# A nanobody on the helical face of a sigma-70 domain protein

A tryptophan sat on one of the target's helices with other aromatic rings for neighbours, offering a binder both a broad, greasy surface and an NH group for hydrogen bonding. The target was an RNA polymerase sigma-70 domain-containing protein from Phyllobacteriaceae, possibly just one domain of it, and the binder was a nanobody. Every structure and outcome here reflects a model's prediction, with nothing measured at the bench.

Target sequence: MEHLNPEFTVAEHWAHLWEWFWELSAARSQGFSGPNPISYSEIADWAELTGNLIRRVEIAIIRKMDAAFLSANAVEQAEAAERAKQKKD

Starting nanobody: QVQLVESGGGLVQAGGSLRLSCAASGRTGGIFEMGWFRQAPGKEREFVAAILWSDGSTYYADSVKGRFTISRDNAKNTVYLQMNSLKPEDTAVYYCAAVRVTADSSYLSEDNIYWGQGTQVTVSS

Numbering runs sequentially along each chain, with no antibody scheme applied. Each variant was built on the working design, the best one up to that point, and compared with it. Changed residues always belong to the binder, and the residues they touch belong to the target.

## Around the target's Trp14 and Trp18

The first variant made the change Leu52→Phe in CDR2, where the leucine had packed against the target's Lys64. Predicted binding was reduced, and the model could not place the variant with confidence. A rigid ring may have been a poor fit for the space beside that helix.

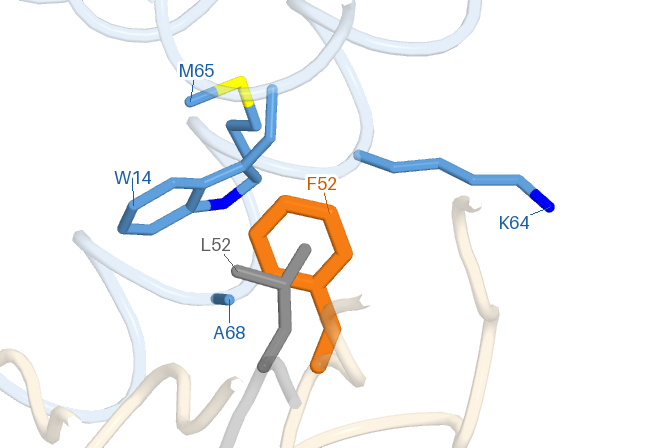
Leu52→Phe near the target's Lys64, Met65 and Ala68, with the old side chain in gray, the new one in orange and target residues in blue. In every panel, a dashed line is a polar contact in that particular model; the discussion ignores those that don't recur across predictions.

Further along CDR2, Tyr59→Asn replaced a ring that lay against the target's Trp14. This variant was less likely to bind, by the model, and had no reliable pose. Small, polar asparagine probably could not supply the surface that tyrosine had offered the tryptophan.

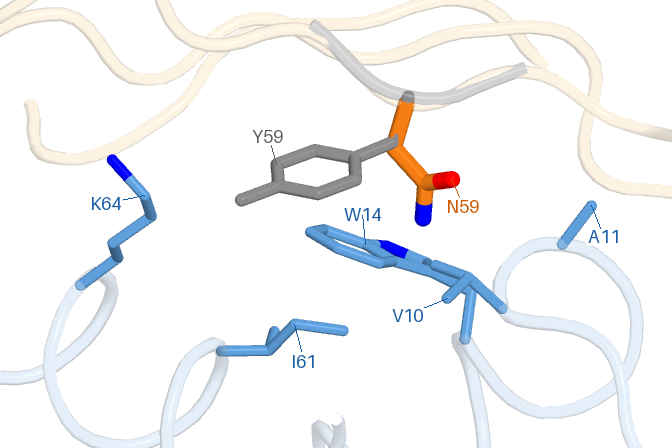
Tyr59→Asn, laid onto the earlier design's pose, with the target's Trp14, Ile61 and Lys64.

Glu33→Asp shortened a CDR1 side chain that hydrogen-bonded to the target's Trp14 and Trp18 and also packed on Trp18. Predicted binding fell sharply, leaving no trustworthy pose to inspect. Plausibly, aspartate kept a charge among the rings while losing the reach for the hydrogen bonds that had offset it.

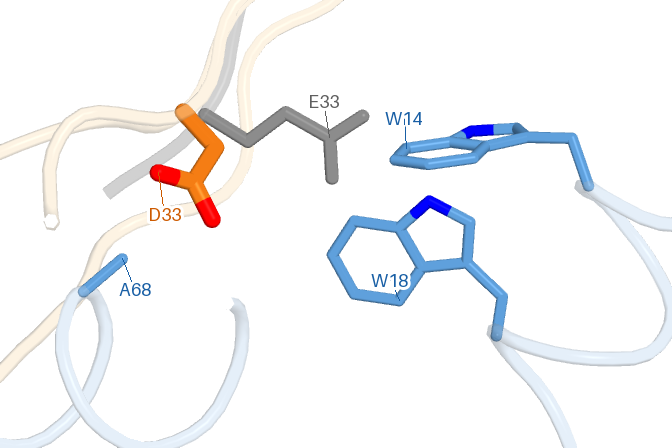
Glu33→Asp, superimposed on the earlier design's pose, beside the target's Trp14 and Trp18.

Glu33→Leu exchanged the same hydrogen-bonding glutamate for a hydrocarbon side chain. The modelled interface improved, and this became the working design. Leucine still packed on the target's Trp18, though the hydrogen bonds were gone. Burying a carboxylate means stripping away its water, and here that cost seems to have outweighed the bonds it made.

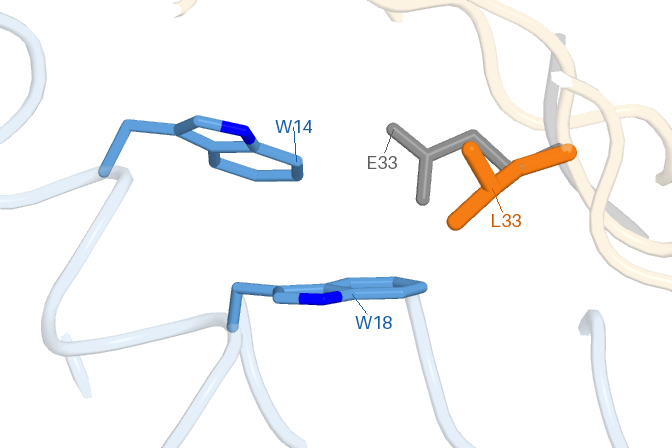
Glu33→Leu with the target's Trp14 and Trp18.

## The loops along the target's helices

Val101→Gln, Tyr107→Arg and Glu110→Ser came together in CDR3. The valine had packed on the target's Phe69, Ala72 and Asn73, the tyrosine on Ala26, and the glutamate had only grazed Trp22. Predicted binding was reduced. Gln101 and Ser110 kept their predecessors' contacts, while Arg107 stayed on Ala26 and added hydrogen bonds to the target backbone at Ala26 and Arg28. A polar amide on a largely nonpolar patch may have been costly, but this variant could not separate the three changes.

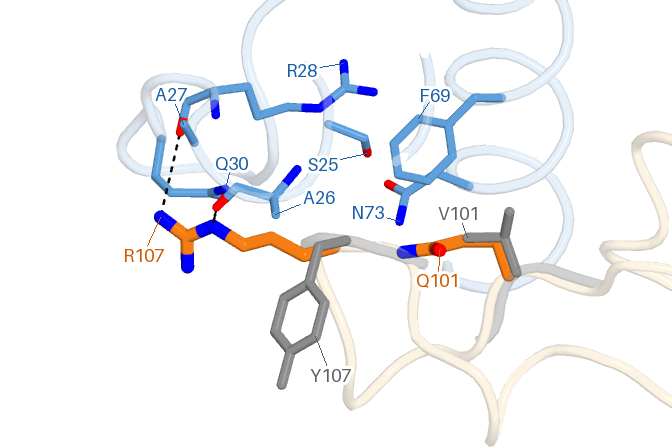
Val101→Gln and Tyr107→Arg, with target residues including Ala26, Arg28, Phe69 and Asn73.

In CDR1, Gly30→Ala, Phe32→Tyr and Leu33→Trp enlarged three residues at once. The glycine had skimmed the target's Ala72, Val75 and Glu76, the phenylalanine had packed on Phe21, Ala68 and Phe69, and the leucine on Trp18. The modelled interface deteriorated. Ala30 rested on Glu76, Trp33 stayed on Trp18, and Tyr32 added Trp18 and Met65, hydrogen-bonding to the latter's backbone. However, the binder's Leu52, Val99 and Ala103 lost packing on the target's Met65, Trp18 and Gln77, respectively. The combined bulk may have pushed other parts of the nanobody away.

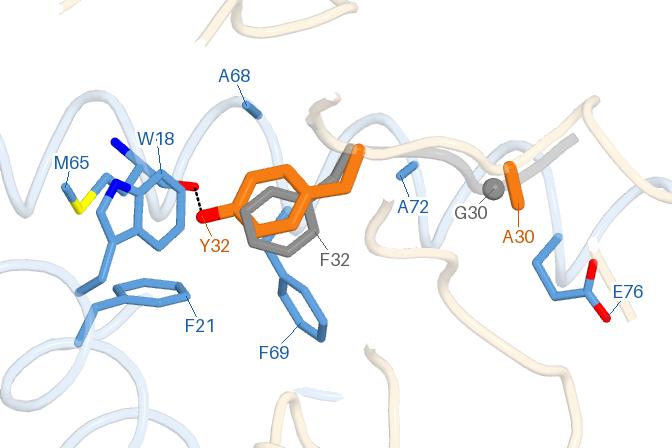
Phe32→Tyr and Gly30→Ala, with target residues including Trp18, Phe21, Met65, Phe69 and Glu76.

Ser109→Gly removed a CDR3 side chain that just brushed the target's Trp22. Predicted binding was essentially unchanged, so the serine stayed. Glycine made the same faint contact, and a hydrogen bond that appeared between the binder's Ser106 and the target's Gln30 brought no clear gain.

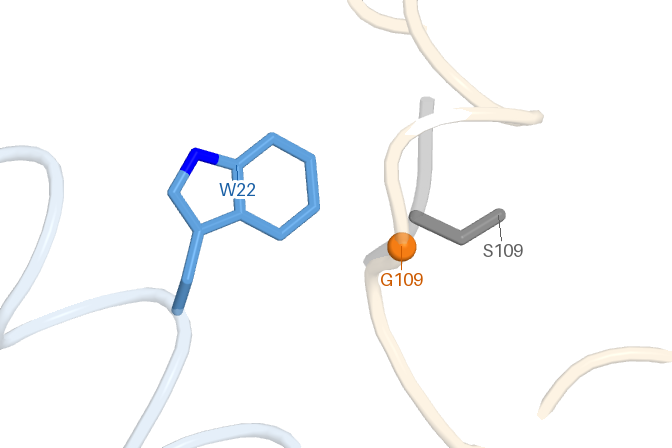
Ser109→Gly next to the target's Trp22.

Tyr107→Asn took away the CDR3 ring resting on the target's Ala26. By the model, the variant was about as likely to bind as the working design, and it was not kept. Asparagine also packed on Ala26, suggesting that this contact needed no ring. The binder's Arg100 no longer sat close to the target's similarly charged Arg83, without evident benefit.

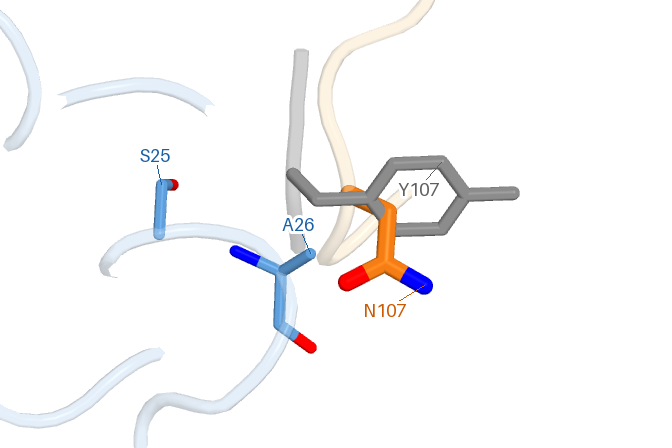
Tyr107→Asn with the target's Ser25 and Ala26.

Back in CDR2, Leu52→His altered a residue that now packed on the target's Lys64, Met65 and Ala68. Predicted binding declined. Histidine kept Lys64 and Met65 but missed Ala68, and the binder's Arg27, Phe32 and Phe47 lost their respective contacts with the target's Arg83, Phe21 and Trp14. As with phenylalanine, a flat ring seemed to fit less well than branched leucine, perhaps shifting the whole nanobody.

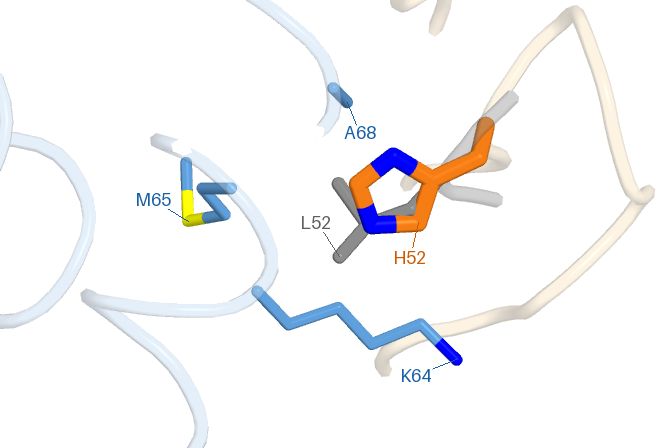
Leu52→His against the target's Lys64, Met65 and Ala68.

Tyr107→Arg was then tried alone, again replacing the tyrosine on the target's Ala26. The modelled interface held about level, and the tyrosine stayed. Arginine packed on Ala26 without the backbone hydrogen bonds seen earlier. That tolerance suggested the earlier CDR3 trio had suffered from Gln101, Ser110 or the combination.

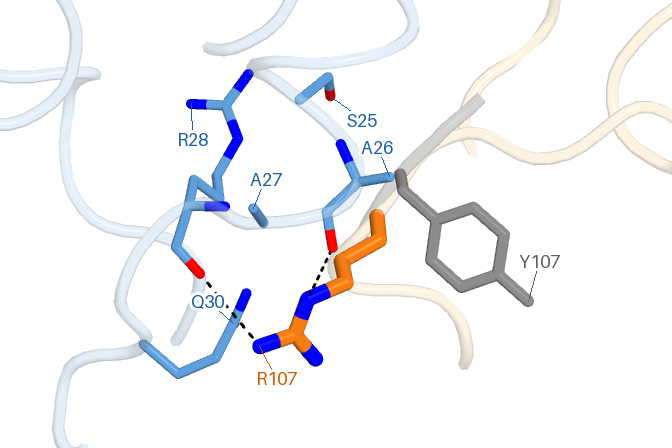
Tyr107→Arg beside the target's Ser25, Ala26, Ala27, Arg28 and Gln30.

## The aromatic patch and its borders

Phe32→Met changed the CDR1 residue lying against the target's Phe21, Ala68 and Phe69. The variant was more likely to bind, by the model, and took over as the working design. Methionine kept those partners and added the target's Met65, which the binder's Leu52 stopped touching. Its flexible, unbranched chain could probably follow the space between the helices more closely than a ring.

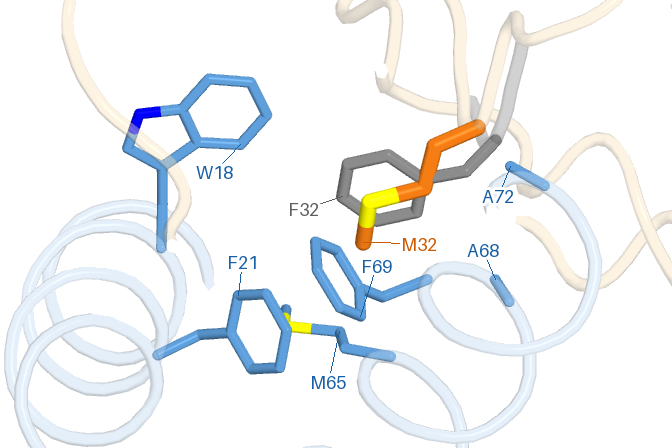
Phe32→Met among the target's Trp18, Phe21, Met65, Ala68, Phe69 and Ala72.

Arg27→Met neutralized a CDR1 residue that packed against the target's Arg83, positive charge beside positive charge. Predicted binding hardly moved, and the arginine remained. Methionine found no stable partner. The backbone of the binder's Gly29 gained a hydrogen bond to the target's Glu79, while the binder's Arg100 moved away from Arg83 and lost its salt bridge to Glu76. These gains and losses may have cancelled out.

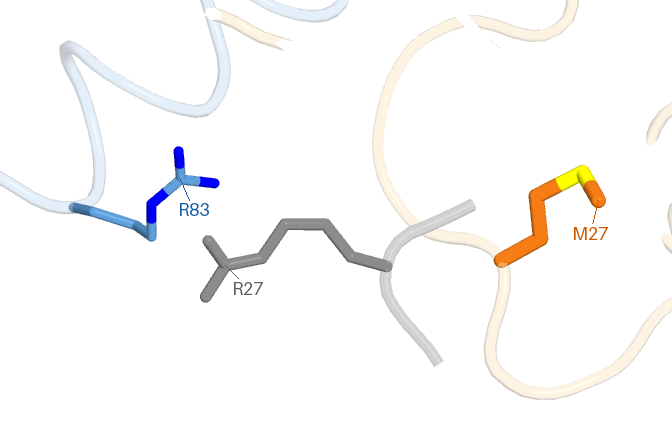
Arg27→Met and the target's Arg83.

Leu33→Tyr put a ring in place of the leucine packed on the target's Trp18. The modelled interface was about the same, so leucine was retained. Tyrosine packed on Trp18 too, suggesting that the position accepted uncharged side chains of quite different shapes.

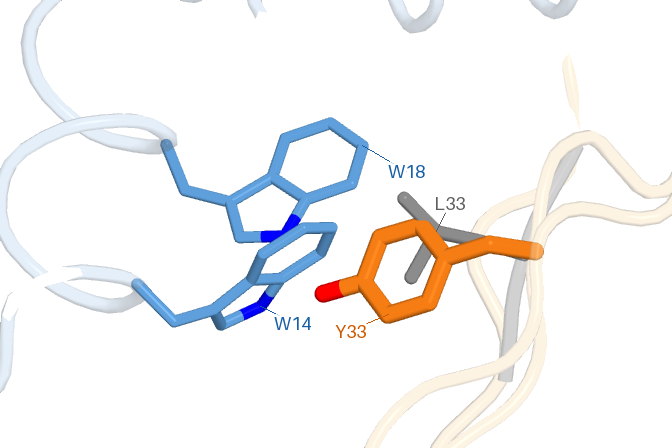
Leu33→Tyr beside the target's Trp14 and Trp18.

Leu52→Tyr and Tyr59→Leu in CDR2 were combined with Ala103→Tyr in CDR3. Leu52 had touched the target's Lys64 and Ala68, Tyr59 its Trp14 and Ile61, and Ala103 its Glu76 and Gln77. This variant was much less likely to bind, by the model. Tyr52 traded Ala68 for Met65, Leu59 lost Ile61, and Tyr103 added Ala80. The binder's Ser54 also left the target's Ala68, while its Phe37 reached Trp14. A ring at 52 and the loss of one at 59 both echoed earlier setbacks, though neither could be blamed alone.

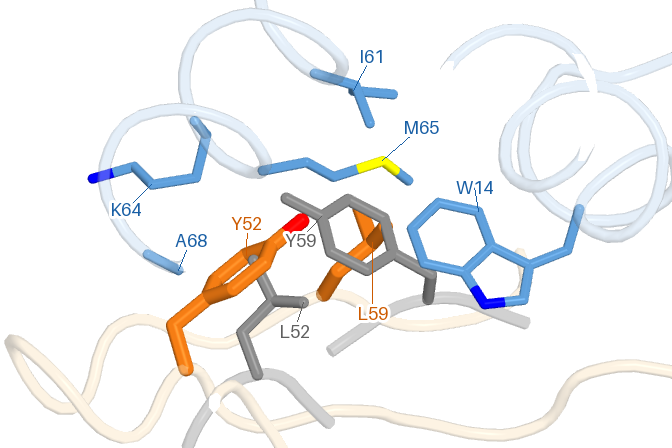
Leu52→Tyr and Tyr59→Leu with the target's Trp14, Ile61, Lys64, Met65 and Ala68.

## From the target's Trp22 to the rim

Near the end of CDR3, Ile113→Tyr replaced a side chain packed on the target's Trp22. Predicted binding improved, and the change was carried forward. Tyrosine gave up that packing and hydrogen-bonded to the target's Trp18. The binder's Met32 gained Trp22 and its Leu33 gained Trp14, although its Asp62 came near the target's likewise negative Glu12. Tyrosine may have given Trp18 a polar partner without the burden of a charge.

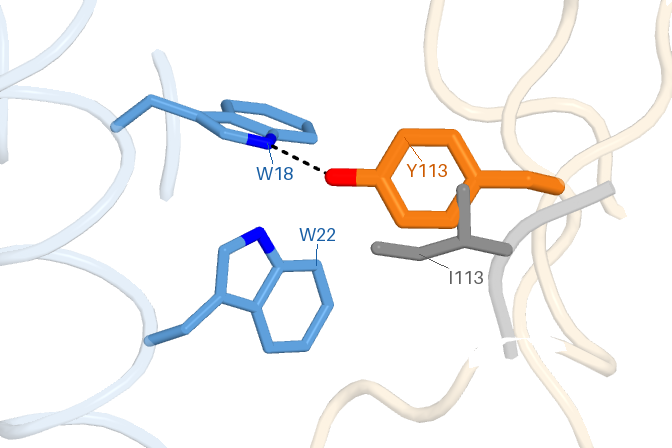
Ile113→Tyr with the target's Trp18 and Trp22.

The next variant joined Arg27→Asp and Met32→Leu in CDR1 with Leu108→Ile in CDR3. The arginine had lain against the target's Arg83, the methionine against Trp18, Phe21, Trp22, Met65, Ala68 and Phe69, and the leucine against Trp18 and Trp22. The modelled interface deteriorated badly, with no dependable pose. Altered branching at 32 and 108 could have spoiled a close fit, but the individual effects remained unknown.

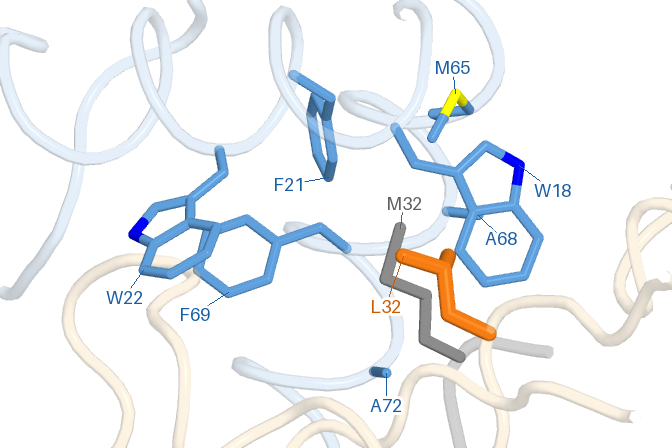
Met32→Leu amid target residues including Trp18, Phe21, Trp22, Met65 and Phe69.

Gly30→Val added a side chain where CDR1 lightly touched the target's Ala72, Val75 and Glu76. Predicted binding was greatly reduced. Valine packed on those same residues, and the binder's Ser105 and Leu108 gained contacts with the target's Asn73, Phe21 and Ser25. Yet the binder's Met32 lost Trp18 and Trp22, and its Arg27 came off Arg83. The loop may have needed glycine's small size or backbone freedom to seat Met32.

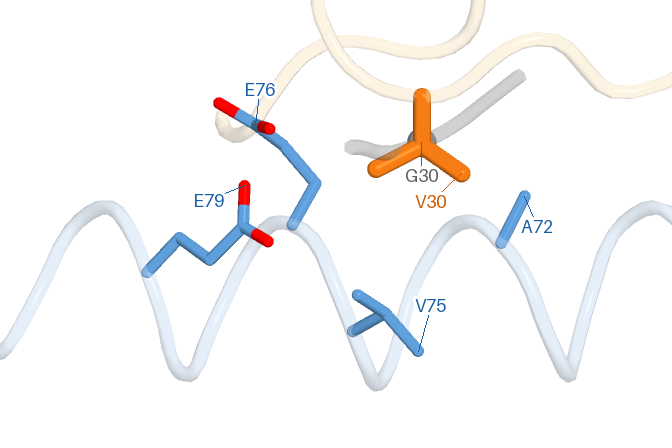
Gly30→Val near the target's Ala72, Val75, Glu76 and Glu79.

Leu33→Ile, Tyr59→Phe and Val101→Ile made one change in each CDR. The leucine had packed on the target's Trp14 and Trp18, the tyrosine on Trp14 and Ile61, and the valine on Phe69, Ala72 and Asn73. By the model, binding became more likely, and all three entered the working design. Each kept its partners, and Ile101 also reached Trp22. The binder's Asp62 and Ser106 stopped packing on the target's Glu12 and Arg28. A snugger nonpolar fit was a plausible reason, with no single change able to claim the credit.

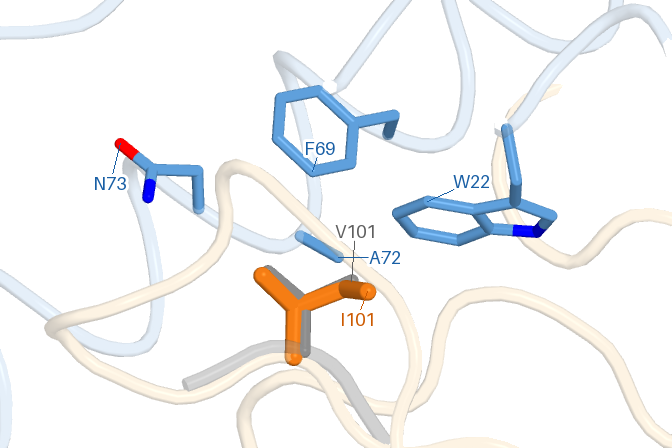
Val101→Ile with the target's Trp22, Phe69, Ala72 and Asn73.

Ser105→Ile enlarged a CDR3 residue that made only glancing contact with the target's Phe69 and Asn73. Predicted binding was effectively unchanged, and the serine stayed. Isoleucine packed on Trp22 and Phe69, and the contacts did not explain why this brought no gain.

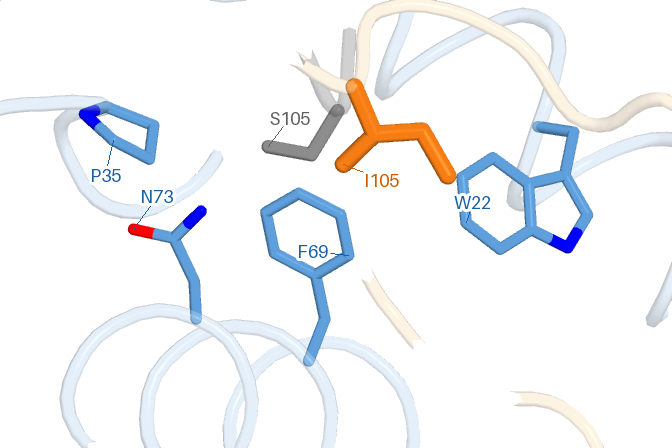
Ser105→Ile among the target's Trp22, Pro35, Phe69 and Asn73.

## What this target wants

The best design overall carried Phe32→Met, Glu33→Ile, Tyr59→Phe, Val101→Ile and Ile113→Tyr. Its predicted binding was greatly improved over the start, and the model was confident in its interface.

Final nanobody: QVQLVESGGGLVQAGGSLRLSCAASGRTGGIMIMGWFRQAPGKEREFVAAILWSDGSTFYADSVKGRFTISRDNAKNTVYLQMNSLKPEDTAVYYCAAVRITADSSYLSEDNYYWGQGTQVTVSS

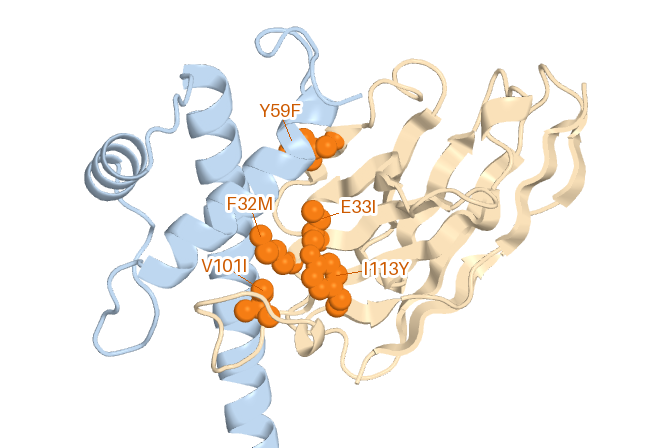
The whole final complex, with the target in pale blue, the binder in pale orange and side chains that differ from the start as orange spheres.

The predictions favored well-fitted nonpolar side chains over the target's aromatic patch. On the binder, that meant flexible methionine at 32 between the helices, an uncharged residue such as leucine or isoleucine at 33 against Trp14 and Trp18, and an aromatic ring at 59 on Trp14 and Ile61. Leucine suited 52, while Ile101 and Leu108 covered the target's Phe69 and Trp22, though neither was tested alone.

Among polar contacts, the predictions favored the binder's Tyr113 hydrogen-bonding to the target's Trp18. The final model also held the target's Lys64 with the binder's Asp55 and Ser57, and its Glu76 with Arg100, but those binder residues were never varied. Single changes at binder positions 27, 105, 107 and 109 made little difference.

The predictions argued against an acid at 33, a ring at 52, a small polar residue at 59, and replacing Gly30 with something bulkier. Above all, they favored keeping the packing on the target's aromatic rings intact over adding contacts at the rim.